A tyrosine on a loop, just past a pair of aspartates, is the landmark of this site on deoxyuridine 5'-triphosphate nucleotidohydrolase, the enzyme that hydrolyses dUTP. Facing it is a 92-residue minibinder. Every structure and binding outcome here comes from a computational prediction, and none from a laboratory measurement.

Target sequence: MTQKITVSIRHLPHGEGLPLPEYQTAHAAGLDLIAAVPQDAPLTLQPGRYVLVPTGLTIALPENYEAQVRPRSGLAAKHGVTVLNAPGTIDADYRGEIGVLLINHGTEPFAIRRGERIAQMVIAPVSRAQFVAVEALPESGRGAGGFGSTGR

Starting binder: GKKRSAFLQFDSSEEEALKELTRYLEENPDIKSITLTYMIDKKELKSFVKALKKISEKFNVKIRFLYYFEDYGSMFFSSSAESLDEVLKELQ

Predicted starting complex, target first:
Amino acid sequence: MTQKITVSIRHLPHGEGLPLPEYQTAHAAGLDLIAAVPQDAPLTLQPGRYVLVPTGLTIALPENYEAQVRPRSGLAAKHGVTVLNAPGTIDADYRGEIGVLLINHGTEPFAIRRGERIAQMVIAPVSRAQFVAVEALPESGRGAGGFGSTGR
Amino acid sequence: GKKRSAFLQFDSSEEEALKELTRYLEENPDIKSITLTYMIDKKELKSFVKALKKISEKFNVKIRFLYYFEDYGSMFFSSSAESLDEVLKELQ
Repeated sequence: MTQKITVSIRHLPHGEGLPLPEYQTAHAAGLDLIAAVPQDAPLTLQPGRYVLVPTGLTIALPENYEAQVRPRSGLAAKHGVTVLNAPGTIDADYRGEIGVLLINHGTEPFAIRRGERIAQMVIAPVSRAQFVAVEALPESGRGAGGFGSTGR
Repeated sequence: GKKRSAFLQFDSSEEEALKELTRYLEENPDIKSITLTYMIDKKELKSFVKALKKISEKFNVKIRFLYYFEDYGSMFFSSSAESLDEVLKELQ
């Protein structure tokens, strides 16, 4: 089921020295994204504010794949810090720097330091739909009845 | 003597952001490098970058400008340019 795909990845100059994204566990769905702010200039994210944090990374996804930027559960649970536009979608032809749009829904300032894990990235296949207009849909066991309904 | 780099984000108007940056640099003369993020209107990008270049020259500070526009479905930095001159070349 899960097959590895090749994704080209490159550090921009401000990301040099940072590790590449890694899966944290053998079964993790996401790769950690790391803040590429300057070492001597940590960023403070005030309550109620948001900021686009550079990762210093660019990627080239294969055709028919996307990447999604998602929150880290620990940041959300402990600090109320999440990804404002989650899931942030990266298309296969995007070559710009990956940014993480963090928002602080907490009550305390949150420091973002170089090298900190600030989000996760999930890489997944994506289908393209081609719609065929019809006058009636095929019947299903559920039909139009909603939850708990058995359409016959 | 102390801090030589800063990461700054403004959410004010373009004119106000330039004033805030200028004030910051006046108050922090040891800064040699700025990474600045800002969401900018595409029509104003070229003039804003030219203004940043004047500030960069006045204070002898490198400015890496990480700008972004609203993008369909995502919010990413719209350029991987490393310098203001590279951004201006991309804009012609």

That tyrosine is the target's Y94. The binder meets the site mainly with its strands: its F77 makes a backbone hydrogen bond with Y94, while its F7, L66 and Y68 cover a nonpolar stretch that includes target V37, L52 and P54. Each mutant is compared with the parent sequence, meaning the best design so far.

## Mutant 1: R64Q and F77Y

Making R64Q in the binder's third strand and F77Y in its fourth leaves predicted binding about the same, so neither is kept. Q64 still hydrogen-bonds to target H14 but lacks the charge for a salt bridge with E97. Y77 only grazes target Y94 and gives up the phenylalanine's contacts with L52, P54, E97 and G99. The contacts don't explain why these losses cost so little.

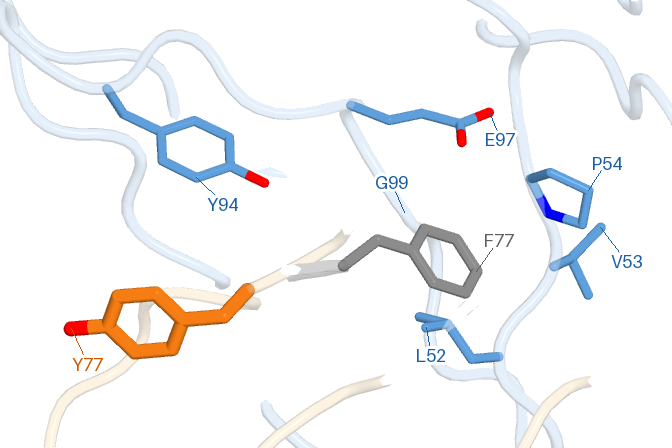
F77Y, with the old side chain in gray, the new one in orange, and target residues including L52, P54, Y94 and E97 in blue. The close-ups each come from a single predicted structure, whose polar contacts are dashed; a bond that most other predictions lack is treated as absent in the text.

## Mutant 2: F77R and S80A

F77R with the loop substitution S80A gives a better predicted binder, which becomes the parent sequence. R77 leaves the patch around target L52 and P54 to lie against Y94 and form salt bridges with D91 and D93. A80 stays against target L12 and adds G96, while binder E82 gains a hydrogen bond to target H14. A positive charge beside the acidic loop is a plausible reason, though neither substitution is tested alone.

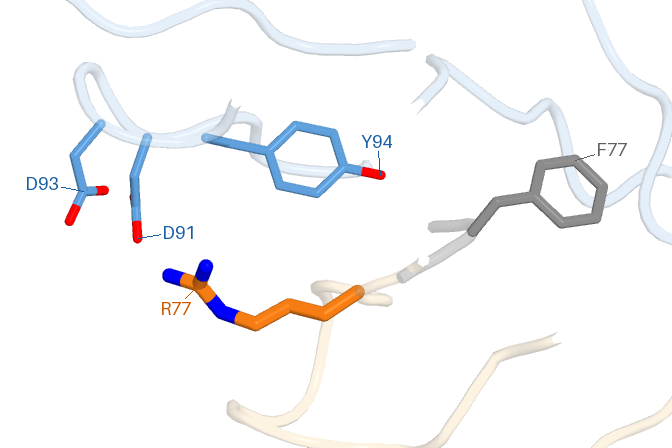
F77R near target D91, D93 and Y94, with the old binder laid onto the new pose.

## Mutant 3: Q9W

Q9W, in the loop after the binder's first strand, is expected to hurt and is dropped. Like the glutamine, the tryptophan hydrogen-bonds to the backbone of target Y50 and touches V51, and it also leans on Y50 and L52. Further contacts appear elsewhere, including a hydrogen bond from binder T37 to the target's L52 backbone. These gains don't account for the result, but a slim polar side chain may suit this exposed backbone better.

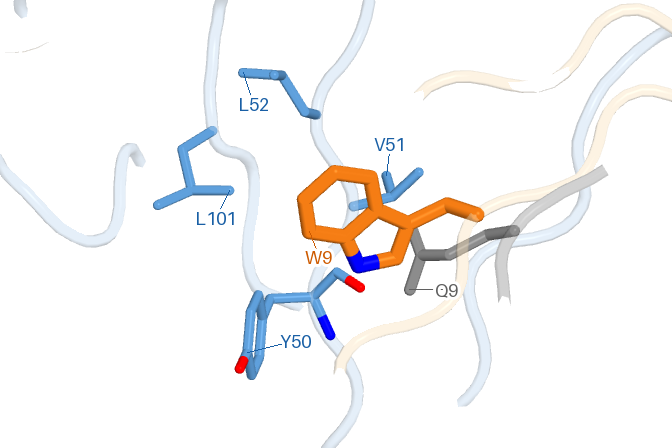
Q9W beside target Y50, V51, L52 and L101.

## Mutant 4: T37F and E82I

With T37F in the second strand and E82I in a loop, the mutant is a far poorer predicted binder, and the parent sequence stands. Beforehand, binder T37 just brushes target V51 and L52, while E82 rests on target P13 and hydrogen-bonds to H14. The mutant cannot be placed reliably, so its contacts are unknown. Isoleucine's side chain cannot make that hydrogen bond, and phenylalanine might crowd the interface. Either could be responsible.

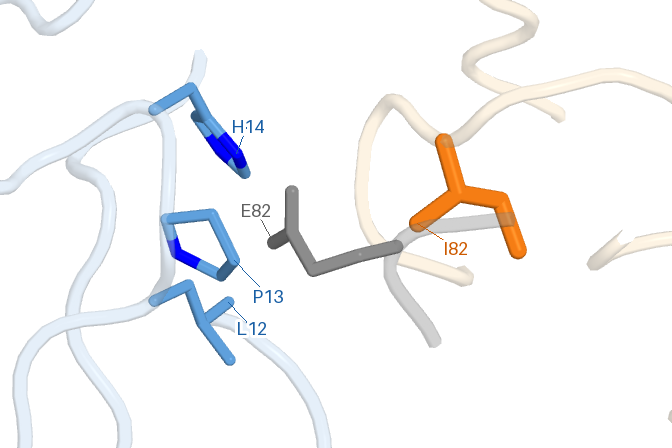
E82I next to target L12, P13 and H14.

## Mutant 5: L66F and Y72G

The mutant carrying L66F and Y72G is predicted to bind more tightly, and both carry forward. In the binder's third strand, L66 touches only target P54, whereas F66 spreads across L52, V53, P54, E97 and G99. Binder loop position 72 has no lasting target contact before or after. Nearby, binder M75 picks up target I90, and binder S78 loses a hydrogen bond to Y94. The broad ring probably fills this surface better, although the glycine may contribute indirectly.

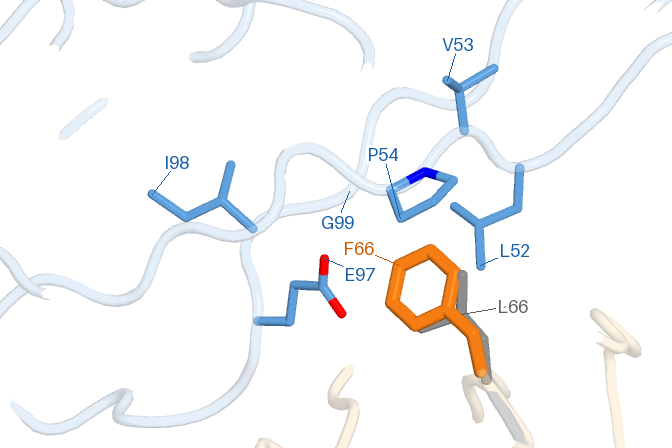
L66F among target L52, V53, P54, E97, I98 and G99.

## Mutant 6: A81D

On its own, the loop substitution A81D is expected to hurt badly, so it is discarded. Binder A81 has no consistent contact with the target, and the mutant yields no trustworthy pose, so contacts offer no explanation. A new negative charge beside the binder's own E82 might disturb the loop.

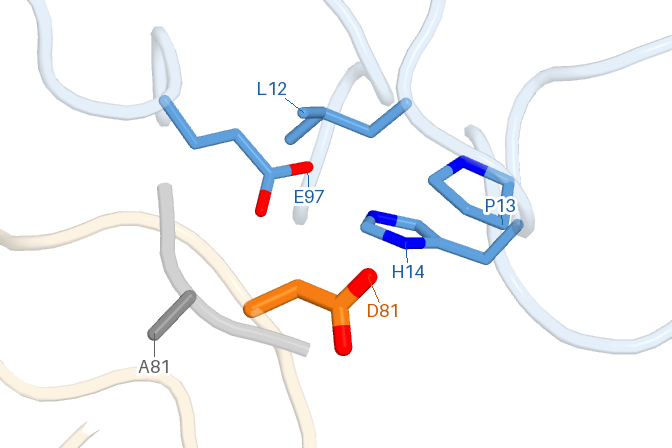
A81D near target L12, P13, H14 and E97, with the mutant laid onto the earlier design's pose.

## Mutant 7: E44D and A81D

Pairing E44D, in the binder's second helix, with A81D also gives much weaker predicted binding, and the parent sequence is unchanged. Neither original residue steadily touches the target, and the mutant's placement is uncertain. Since A81D alone produces a large setback, it is the likelier cause, and E44D does not rescue it.

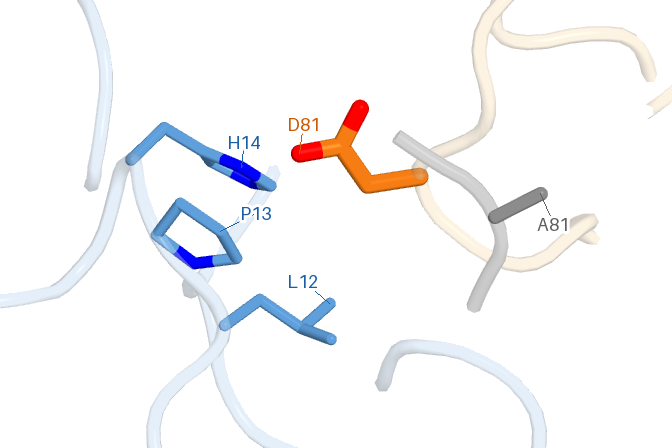
A81D alongside target L12, P13 and H14.

## Mutant 8: A6G and F66D

A6G in the first strand and F66D in the third make a far poorer predicted binder, which is set aside. Binder position 6 only skims target A41 either way. D66 loses the ring's broad contacts and brings a negative charge close to target E97. Binder F7 also loses target V37, though S78 regains its hydrogen bond to target Y94. Lost packing and repulsion likely dominate, but glycine may also loosen the strand.

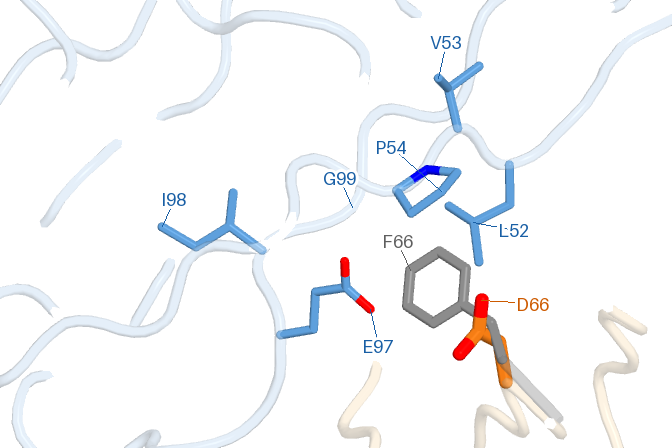
F66D facing target L52, V53, P54, E97, I98 and G99.

## Mutant 9: T35L

With T35L in its second strand, the binder is predicted to bind far more tightly, making this the new parent sequence. The threonine scarcely reaches target P38, but the leucine nestles against V37, P38 and P54. Binder F7 trades target P54 for A41 and V51, and binder D11 now lies against target R49. This lone substitution earns the credit, probably because a longer, nonpolar side chain buries a greasy patch that threonine leaves uncovered.

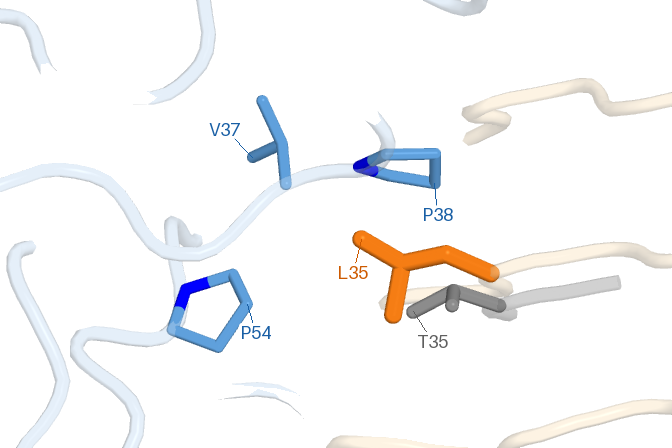
T35L with target V37, P38 and P54.

## Mutant 10: F7R and E82V

Together, F7R and E82V are expected to hurt severely, and neither is retained. In the parent sequence, first-strand F7 sits among target V37, A41, L43 and V51, while loop residue E82 touches target P13 and hydrogen-bonds to H14. No dependable pose emerges for the mutant. Arginine seems ill suited to that nonpolar patch, and valine cannot replace the hydrogen bond, but the two effects cannot be separated.

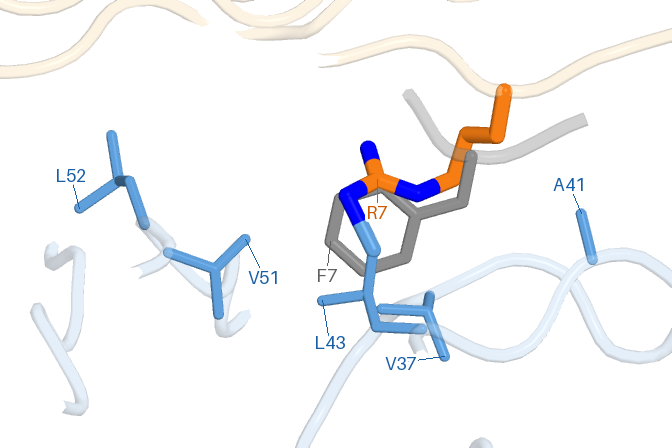
F7R amid target V37, A41, L43, V51 and L52.

## Mutant 11: D11A and F76Y

D11A in a loop and F76Y in the fourth strand give a poorer predicted binder, so the parent sequence stays. A11 loses the aspartate's salt bridge to target R49 and hardly reaches it. Binder F76 rests against target N85, whereas Y76 only brushes N85 and Y94. The hydrogen bond from binder S74 to target D91 also goes. Any of these losses could contribute.

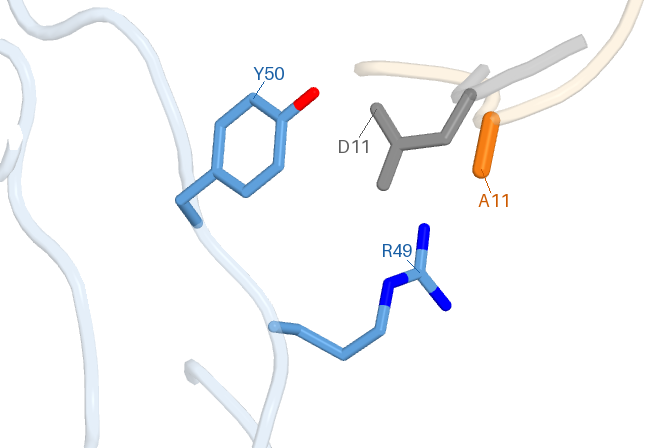
D11A beside target R49 and Y50.

## Mutant 12: L35S and F66L

Combining L35S and F66L, in the second and third strands, weakens predicted binding greatly, and both are rejected. S35 retains only a glancing contact with target P38, losing V37 and P54. L66 reaches just target P54, a fraction of the surface the ring covers. Binder F7 shifts back from target A41 and V51 to P54. The result fits the idea that this surface favors large nonpolar side chains.

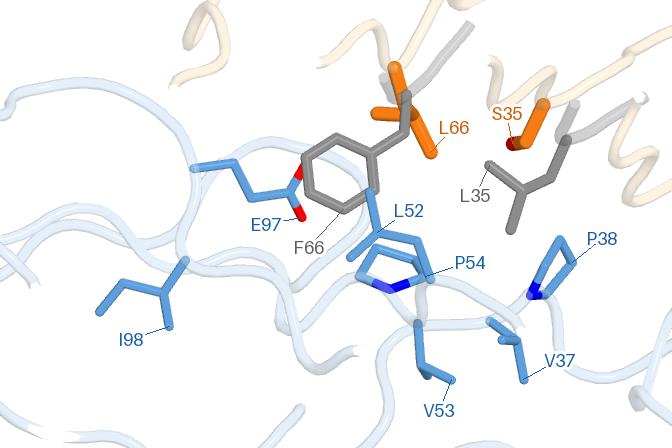
F66L and L35S with target residues including V37, P38, L52, P54 and E97.

## Mutant 13: R4V and D11V

The loop substitutions R4V and D11V yield a mutant predicted to bind more weakly, which is not kept. Binder position 4 makes only faint contact with target D40 in either form. V11 still lies against target R49, but the salt bridge is gone. Together with mutant 11, this suggests that the charge at position 11 matters, though both tests include a second substitution.

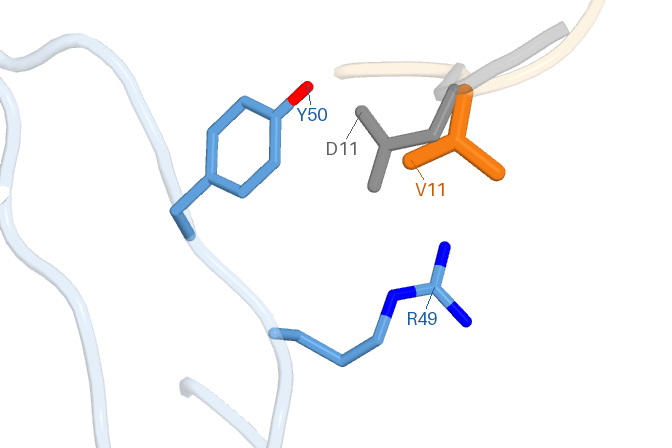
D11V next to target R49 and Y50.

## Mutant 14: A6M and R77L

A6M with R77L is expected to hurt a great deal, leaving the parent sequence in place. Like the alanine, first-strand M6 only grazes target A41. Fourth-strand L77 keeps contact with target Y94 but cannot pair with D91 and D93. Binder T37 and M39 also lose interactions with target L52, and binder S79 loses its backbone hydrogen bond with target E97. The missing charge is the likeliest cause, although A6M is not ruled out.

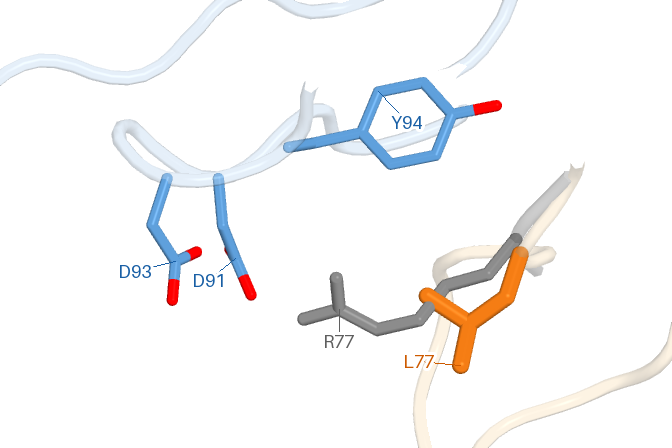
R77L near target D91, D93 and Y94.

## Mutant 15: R64K and E82Y

R64K and E82Y produce a much poorer predicted binder and are left behind. In the parent sequence, third-strand R64 and loop residue E82 both touch and hydrogen-bond to target H14, with E82 also meeting target P13. The mutant's pose is too uncertain to read. A shorter lysine and a bulky, neutral tyrosine may fail to reproduce that arrangement around the histidine.

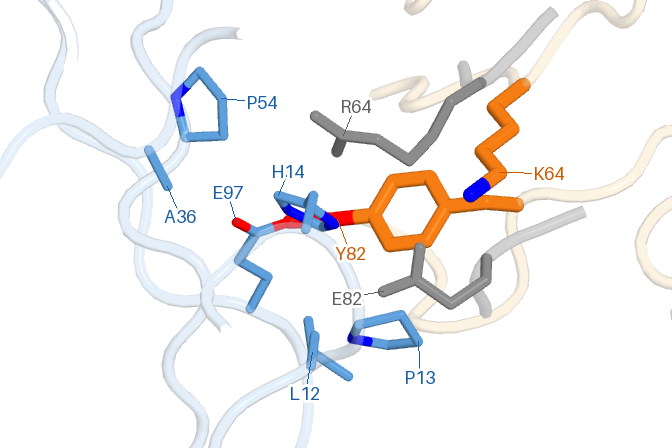
E82Y and R64K with target residues including L12, P13, H14 and E97.

## What this target wants

The best design is mutant 9, which carries T35L, L66F, Y72G, F77R and S80A. It is predicted to bind far more tightly than the starting binder, and its interface is modelled with confidence.

Final binder: GKKRSAFLQFDSSEEEALKELTRYLEENPDIKSILLTYMIDKKELKSFVKALKKISEKFNVKIRFFYYFEDGGSMFRSSAAESLDEVLKELQ

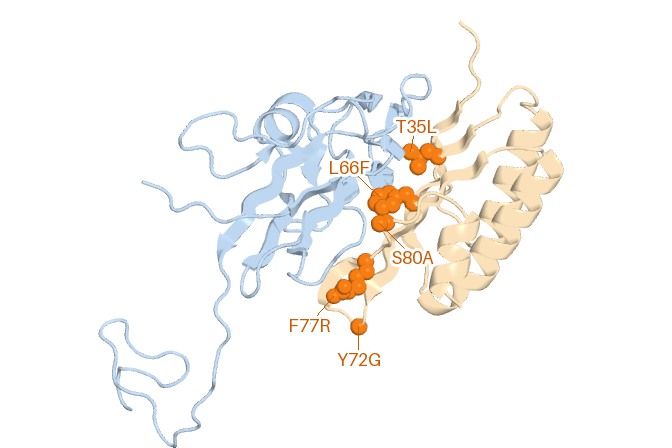
The final complex, with the target in pale blue, the binder in pale orange, and side chains that differ from the start as orange spheres.

The predictions favor large nonpolar side chains over the target surface around V37, P38, V51, L52 and P54. Leucine at binder position 35 has the clearest support, with phenylalanines at 7 and 66 backed by paired substitutions.

Around that core, they favor matched polar partners: binder R77 for target D91, D93 and Y94, binder D11 for target R49, binder Q9 for the target's Y50 and L52 backbone, and binder R64 and E82 for target H14. Apart from Q9, these preferences also rest on double mutants.

On the binder, the predictions argue directly against tryptophan at 9 and aspartate at 81. More tentatively, they advise against small or charged residues at 7, 35 and 66, and against removing the charges at 11, 77 and 82.